Engineer: The target is a lysozyme inhibitor LprI family protein from Herbaspirillum: MKYLLAALIGMTGIPLQAYAGNSYCDSRQPNREVIACYKSGIEVHASQIKKNYQILMQSPKLSPQEKDALRKDQEAWINKVGQHCGSDVRCVHDAAKERNAYLYLRVHKS

The starting nanobody, numbered sequentially along its chain: QVQLVESGGGLVQAGDSLTLSCAASGRTSSTFAMGWFRQHPGKEREFVASINLIGGSTYYADSVKGRFTISRDDVKNMVYLQMNSLKPEDTAVYYCAALSLFSSRRADDPLYYWGQGTQVTVSS

Analyst: All structures and binding effects here are predictions; none are measured.

Engineer: The nanobody's Asn52, in CDR2, hydrogen-bonds to target Glu75, and Leu111, in CDR3, packs against target Lys39, Ile42 and Val92. Do p.Asn52Tyr and p.Leu111Tyr reduce binding?

Analyst: Yes, they reduce predicted binding. No reliable pose emerges, so crowding by either tyrosine is only a guess.

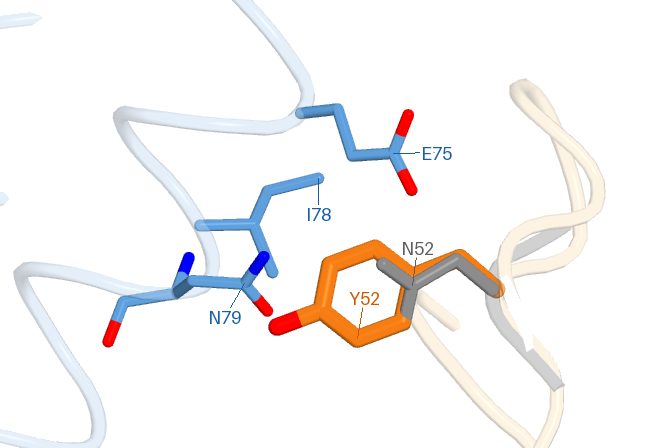
The change p.Asn52Tyr, overlaid on the earlier pose near target Glu75, Ile78 and Asn79, with old side chain gray, new orange and target blue. Only one of the repeated predictions is pictured each time, with dashes for its possible hydrogen bonds; the text follows the consensus of the predictions, so the two can differ.

Engineer: In CDR2, Leu53 has no stable contact and Ile54 meets target Tyr53 and Gln74. In CDR3, Leu101 meets target Ala46 and Trp77, while Tyr113 touches target Lys39 and hydrogen-bonds to Glu43. Do p.Leu53Trp, p.Ile54Leu, p.Leu101Phe and p.Tyr113Asp improve binding?

Analyst: Yes, predicted binding goes up, and all four carry forward. Trp53 packs against target Lys50 and Tyr53, Leu54 adds target Glu75 and Ile78, and Phe101 sits among target Ile42, Trp77, Val92 and Ala96. Asp113 forms a salt bridge with target Lys39, though near the like-charged Glu43. Aromatic rings covering more nonpolar helix surface may explain the gain.

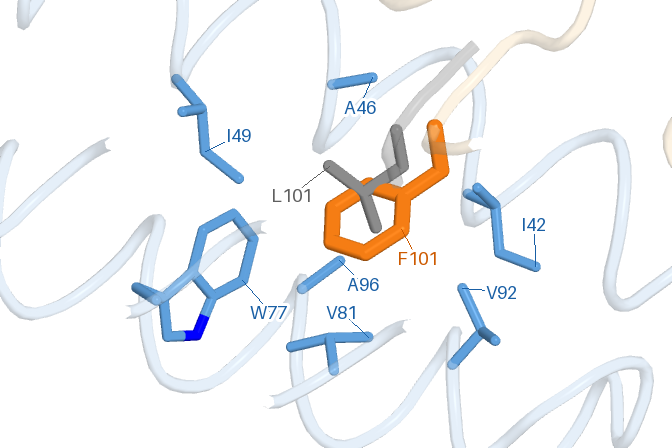
The change p.Leu101Phe among target Ile42, Trp77, Val92 and Ala96.

Engineer: In CDR3, Asp109 rests against target Ser87, and Pro110 against target Ile35. Would p.Asp109His with p.Pro110Leu be an upgrade?

Analyst: No, a predicted downgrade from the best design so far. The pose is uncertain, but losing proline's rigidity might loosen the loop.

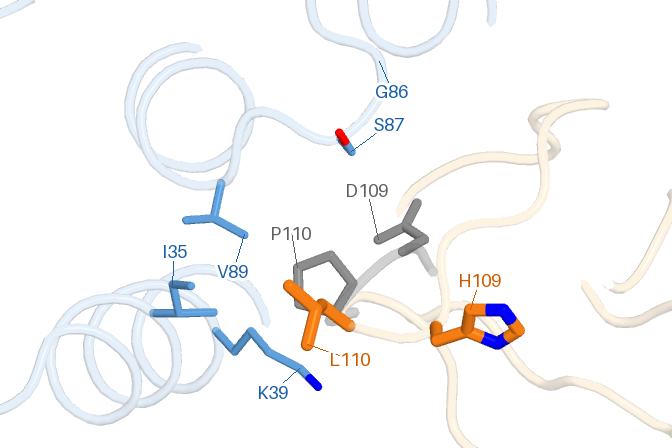
The changes p.Pro110Leu and p.Asp109His near target Ile35 and Ser87.

Engineer: CDR3's Ser104 grazes target Gly86, and Asp113 pairs with target Lys39. What's your verdict on p.Ser104Leu with p.Asp113Glu?

Analyst: A large predicted hindrance, with no dependable pose. Both side chains grow, but I can't tell which is responsible.

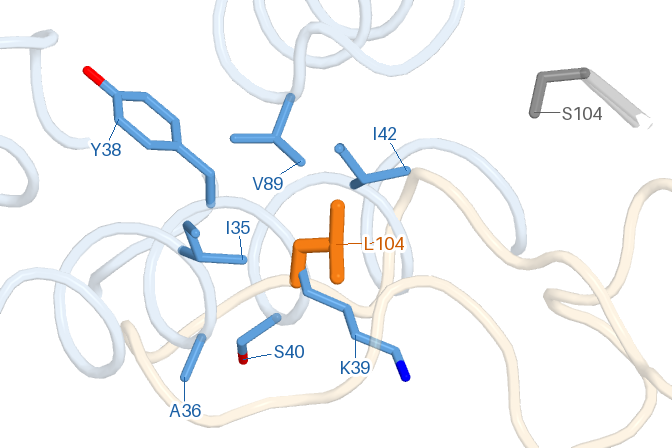
The change p.Ser104Leu, overlaid on the earlier pose near target Ile35, Tyr38 and Lys39.

Engineer: Phe32, in CDR1, packs against target Ala46, Ile49, Lys50 and Ile78, while CDR2's Tyr59 brushes target Asn79. Do p.Phe32Tyr and p.Tyr59Phe reduce binding?

Analyst: Yes, the prediction is weaker, and the pose unresolved. A hydroxyl at position 32 may suit that largely nonpolar patch poorly.

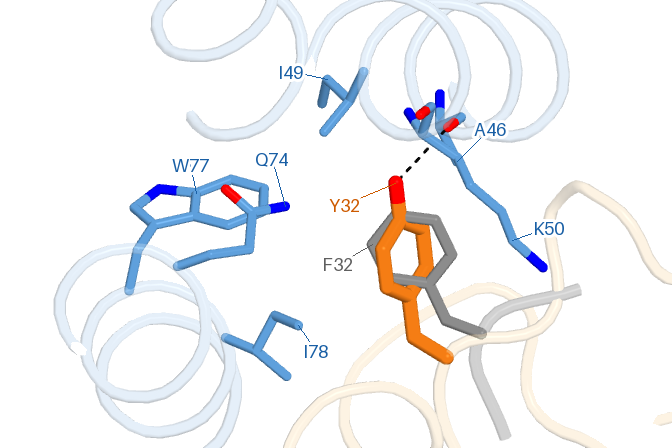
The change p.Phe32Tyr near target Ala46, Ile49, Lys50 and Ile78.

Engineer: CDR1's Thr31 makes a backbone hydrogen bond to target Lys50. In CDR3, Ser100 skims target Ile42, Glu43 and Ala46, and Asp108 has no lasting contact. Do p.Thr31Val, p.Ser100Thr and p.Asp108Asn improve binding?

Analyst: Yes, predicted binding rises, and all three stay. Val31 keeps the bond, Asn108 remains free, and Thr100 packs against target Ile42, plausibly through its added methyl. The nanobody's Gln1 gains a backbone bond to target Glu43, though Leu111 loses some packing.

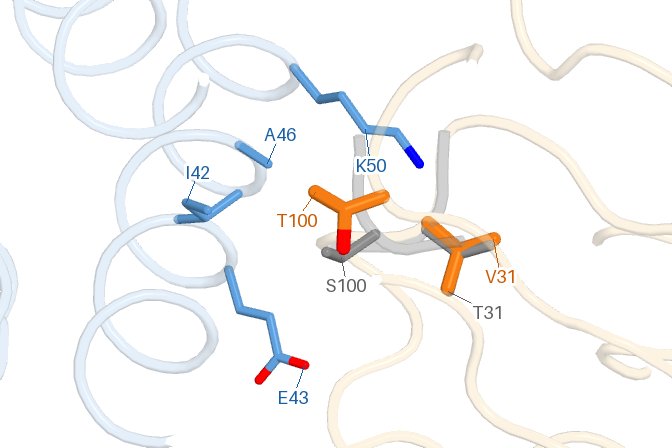
The changes p.Ser100Thr and p.Thr31Val near target Ile42 and Lys50.

Engineer: In CDR3, Leu99 makes no consistent contact and Ser103 only grazes target Gly86. Would p.Leu99Ala with p.Ser103Leu be an upgrade?

Analyst: Yes, a large predicted upgrade, making this the best design so far. Neither new residue steadily touches the target, so their contacts don't explain it. The loops may settle differently: Ser30 gains a backbone bond to target Ser47, Trp53 reaches target Gln54, and Phe101 reaches target Ile49.

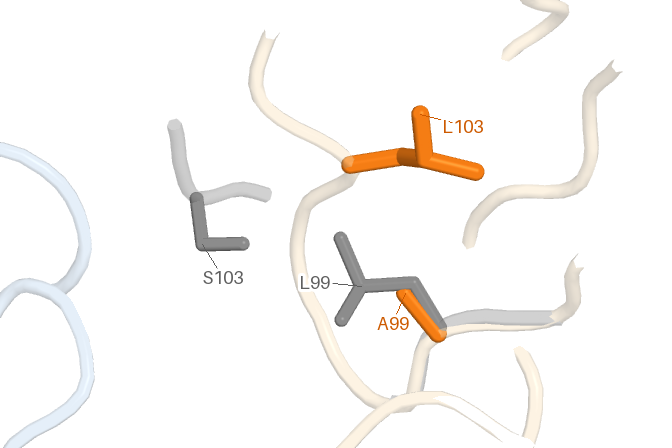
The changes p.Ser103Leu and p.Leu99Ala, with the old binder overlaid on the new pose and no target residue close enough to draw.

Engineer: Val31 has that backbone bond, and Phe32 now lies against target Ala46, Lys50 and Ile78. Do p.Val31Ile and p.Phe32Asn help or hinder?

Analyst: They greatly hinder predicted binding. Ile31 keeps the bond, but Asn32 hardly reaches the target, and Trp53 loses packing too. A small polar side chain probably can't replace the ring.

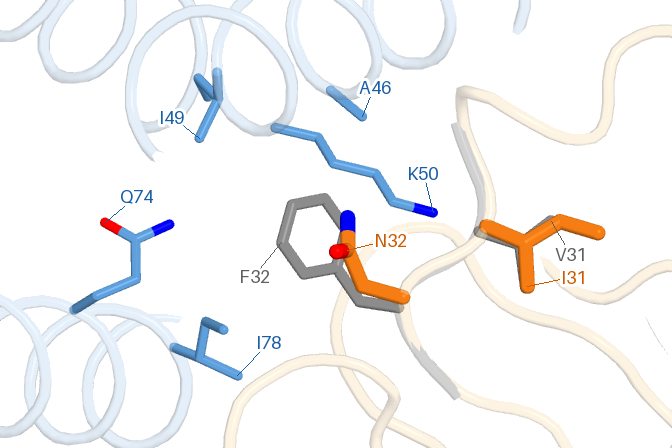
The changes p.Phe32Asn and p.Val31Ile near target Ala46, Lys50 and Ile78.

Engineer: CDR1's Ser29 hydrogen-bonds to target Ser47, and CDR3's Tyr112 has a backbone bond to target Lys39. Phe32 and Phe101 occupy their nonpolar patches. Do p.Ser29Arg, p.Phe32Leu, p.Phe101Tyr and p.Tyr112Arg reduce binding?

Analyst: Yes, sharply, in the prediction. Both arginines lose those bonds, and Leu32 misses target Ile78. Tyr101 leaves target Trp77 and bonds to the backbone of target Gly86, perhaps because its hydroxyl needs a polar partner.

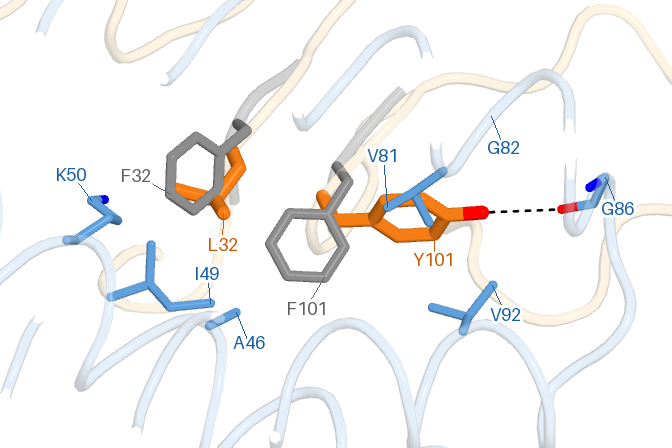
The changes p.Phe101Tyr and p.Phe32Leu near target Ala46, Lys50, Gly86 and Val92.

Engineer: In CDR1, Arg27 and Ser30 touch target Glu43, while Ser29 and Ser30 bond to target Ser47. Do p.Arg27His, p.Ser29Leu and p.Ser30His improve binding?

Analyst: No, it's predicted to be far worse. His27 scarcely touches target Glu43, Leu29 loses contact, and His30's backbone bonds to target Lys50 instead. Small serines probably fit this polar helix face better.

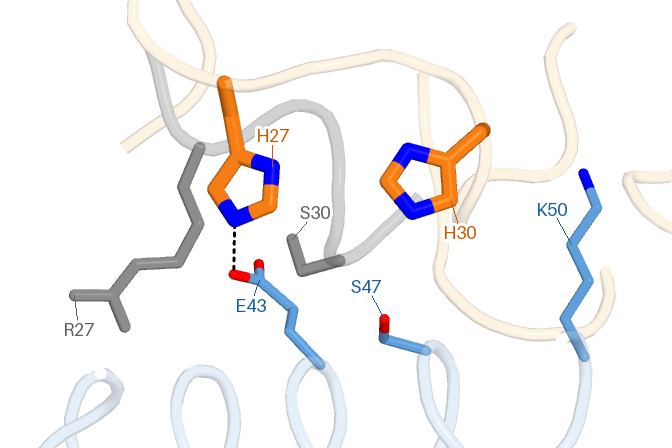
The changes p.Ser30His and p.Arg27His near target Glu43, Ser47 and Lys50, with the old binder overlaid on the new pose.

Engineer: Leu54 meets target Tyr53, Gln74 and Glu75, Thr100 meets target Ile42, Phe101 lies against target Trp77, and Asp113 pairs with target Lys39. Would p.Leu54Phe, p.Thr100Ser, p.Phe101Ile and p.Asp113Tyr be an upgrade?

Analyst: No, a predicted downgrade. Phe54 reaches target Lys50 and Ile78, and Tyr113 bonds to target Glu43. But Ser100 makes only glancing contact, and Ile101 misses target Ala46, Ile49 and Ala96. Poorer filling of that hydrophobic patch may be the cost.

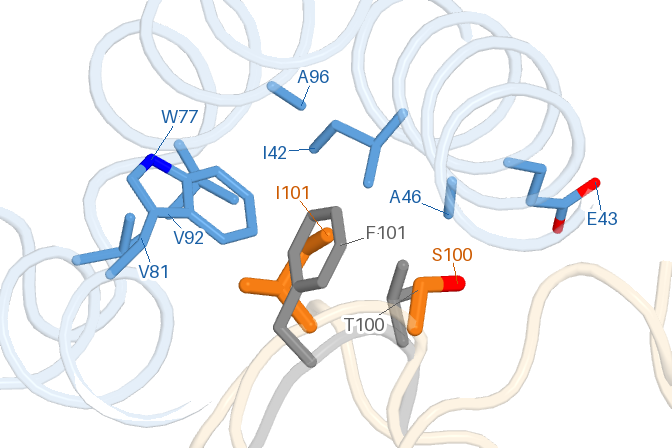
The changes p.Phe101Ile and p.Thr100Ser near target Ile42, Trp77 and Val92.

Engineer: Starting again from those contacts at Val31, Phe32, Leu54 and Thr100, what's your verdict on p.Val31Ile, p.Phe32Asn, p.Leu54Ile and p.Thr100Ser?

Analyst: A predicted hindrance. Ile31 holds its bond, Asn32 and Ser100 make little contact, and Ile54 loses target Glu75. Reduced packing is the likely reason, though the contacts don't explain why the drop is milder than with the first two changes alone.

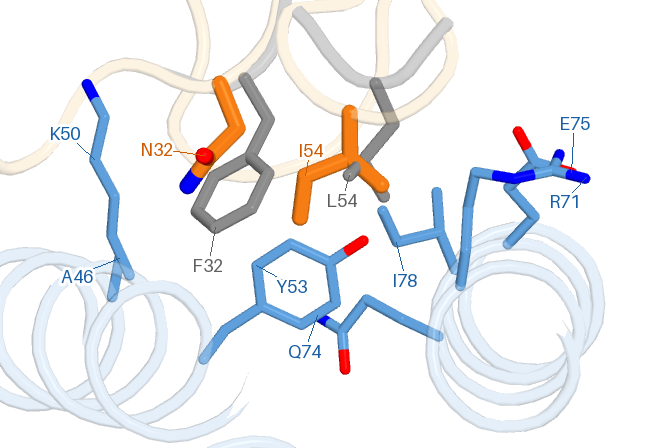
The changes p.Leu54Ile and p.Phe32Asn near target Lys50, Tyr53 and Gln74.

Engineer: The nanobody's Trp53 covers target Lys50, Tyr53 and Gln54, and Asp113 holds its salt bridge. Do the reversions p.Trp53Leu and p.Asp113Tyr reduce binding?

Analyst: Yes, predicted binding falls steeply. Tyr113 still touches target Lys39 and bonds to Glu43, whereas Leu53 has no stable contact. That suggests the broad tryptophan ring is the greater loss.

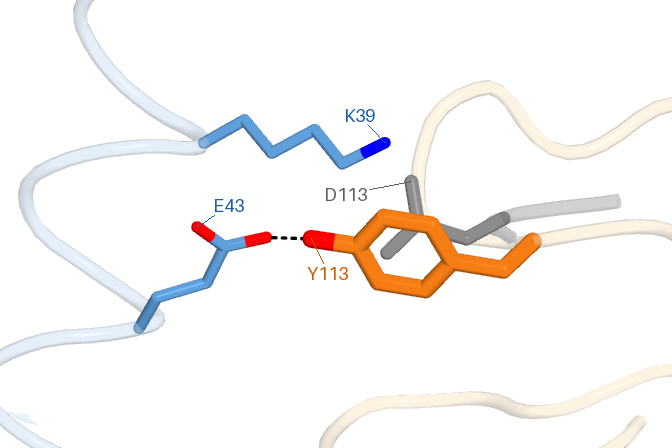
The change p.Asp113Tyr beside target Lys39 and Glu43.

Engineer: Arg27 and Ser30 sit against target Glu43, and Asp109 against target Ser87. Do p.Arg27Glu, p.Ser30Arg and p.Asp109Ala improve binding?

Analyst: No, the prediction is much worse, with no trustworthy pose. Glu27 might repel target Glu43, and Arg30 might crowd the helix.

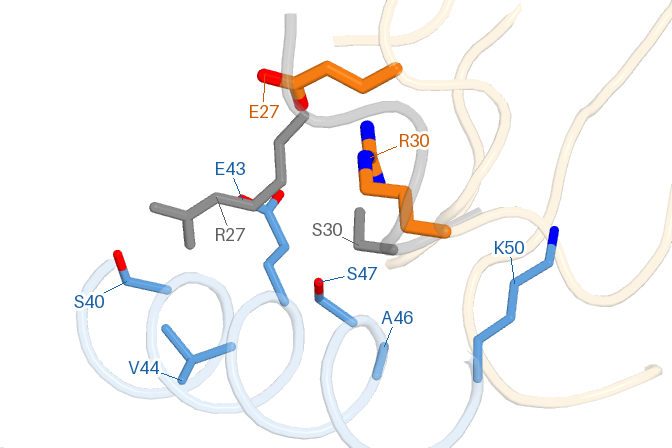
The changes p.Ser30Arg and p.Arg27Glu near target Glu43 and Ser47.

Engineer: Arg27 touches target Glu43, Ser29 bonds to target Ser47, Leu54 has its usual neighbours, and Pro110 meets target Ile35 and Val89. Would p.Arg27Lys, p.Ser29Ala, p.Leu54Ala and p.Pro110Arg be an upgrade?

Analyst: No, a large predicted downgrade. Lys27 and Ala29 only brush the target, Ala54 keeps just target Tyr53, and Arg110 just target Ile35. The losses probably add up.

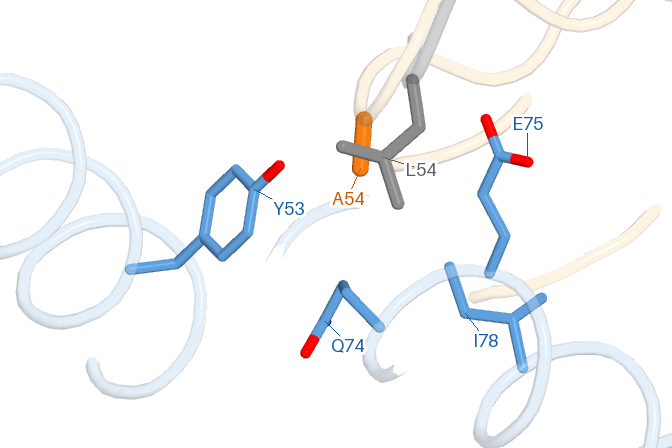
The change p.Leu54Ala near target Tyr53, Gln74 and Glu75.

Engineer: In CDR3, Asn108 is free, Asp109 touches target Ser87, and Tyr112 and Asp113 engage target Lys39. Do p.Asn108Asp, p.Asp109Ser, p.Tyr112Asp and p.Asp113Tyr help or hinder?

Analyst: Neither, really. Predicted binding is about level, and they aren't kept. Asp108 stays free, Ser109 grazes target Ser87, and Asp112 retains the backbone bond. Tyr113's bond to target Glu43 may offset the lost salt bridge.

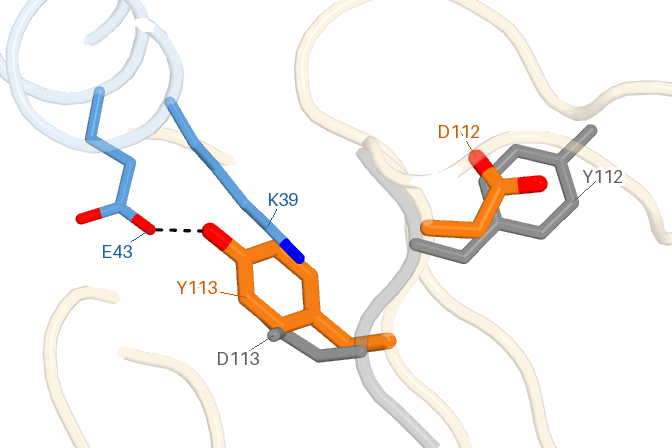
The changes p.Asp113Tyr and p.Tyr112Asp beside target Lys39 and Glu43.

Engineer: Ser29 bonds to target Ser47, Phe32 fills its patch, and CDR2's Gly55 skims target Glu75. Do p.Ser29Leu, p.Phe32Pro and p.Gly55Tyr reduce binding?

Analyst: Yes, heavily, as modelled. Tyr55 bonds to target Tyr53 and packs against Arg71 and Glu75, while Leu29 touches target Glu43. However, Pro32 loses contact and both bonds to target Ser47 vanish, which probably outweighs those gains.

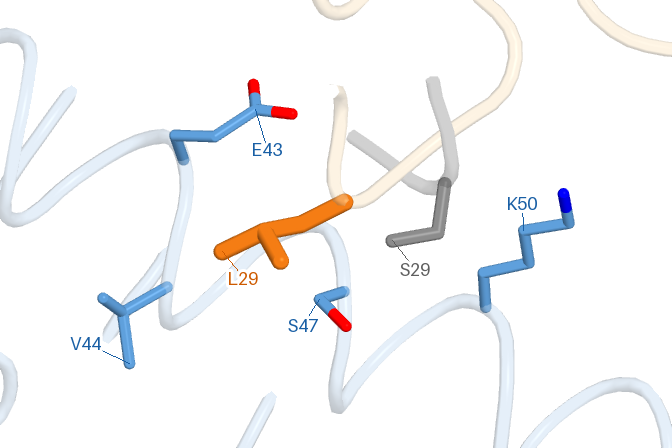
The change p.Ser29Leu near target Glu43 and Ser47.

Engineer: Ser30 bonds to target Ser47, Leu54 lies by target Glu75, and CDR3's Phe102 covers target Val81, Gly82 and Gly86. Do p.Ser30Thr, p.Leu54Phe and p.Phe102Ile improve binding?

Analyst: No, predicted binding is far weaker. Thr30 loses the bond, Phe54 trades target Glu75 for Ile78, and Ile102 keeps only target Gly82. A flat ring may suit that glycine-rich surface better.

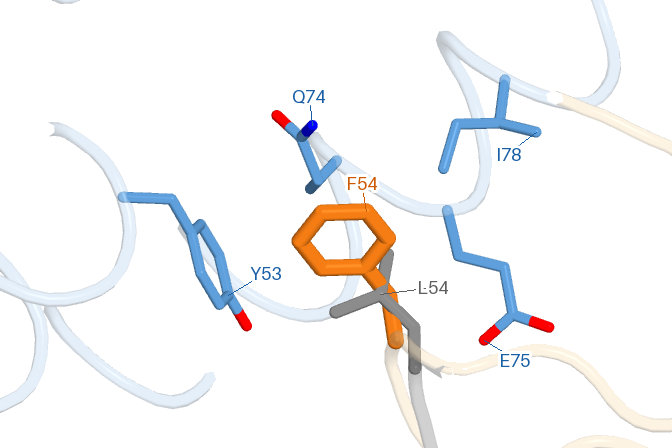
The change p.Leu54Phe near target Tyr53, Gln74, Glu75 and Ile78.

Engineer: Which design is best overall?

Analyst: The candidate that added p.Leu99Ala and p.Ser103Leu, keeping p.Leu53Trp, p.Ile54Leu, p.Leu101Phe, p.Tyr113Asp, p.Thr31Val, p.Ser100Thr and p.Asp108Asn. It has a confident pose and far better predicted binding than the start: QVQLVESGGGLVQAGDSLTLSCAASGRTSSVFAMGWFRQHPGKEREFVASINWLGGSTYYADSVKGRFTISRDDVKNMVYLQMNSLKPEDTAVYYCAAATFFLSRRANDPLYDWGQGTQVTVSS

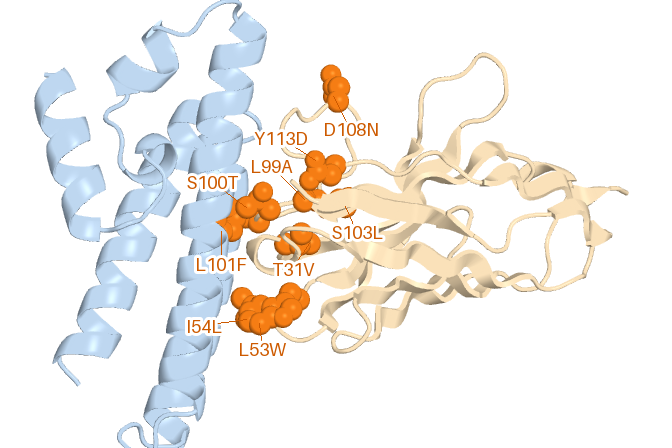
The final complex, with target pale blue, binder pale orange and side chains differing from the start as orange spheres.

Engineer: What does this target want from a binder?

Analyst: The predictions favor aromatic rings against its helices: Phe32 by target Ala46 and Ile78, Trp53 by target Lys50 and Tyr53, Phe101 by target Trp77 and Val92, and Phe102 over target Gly82 and Gly86. The nanobody's Leu54, Thr100, Pro110 and Leu111 extend that packing. Along the polar stretch, they favor Arg27 beside target Glu43 and serines at 29 and 30 bonding to target Ser47. Binder position 113 appears to accept aspartate or tyrosine, and Ala99 with Leu103 seems to help indirectly.

Changes always came in groups, so single positions remain inferences. Still, the predictions argue against shrinking those rings, adding hydroxyls at 32 or 101, or replacing the serines at 29 and 30.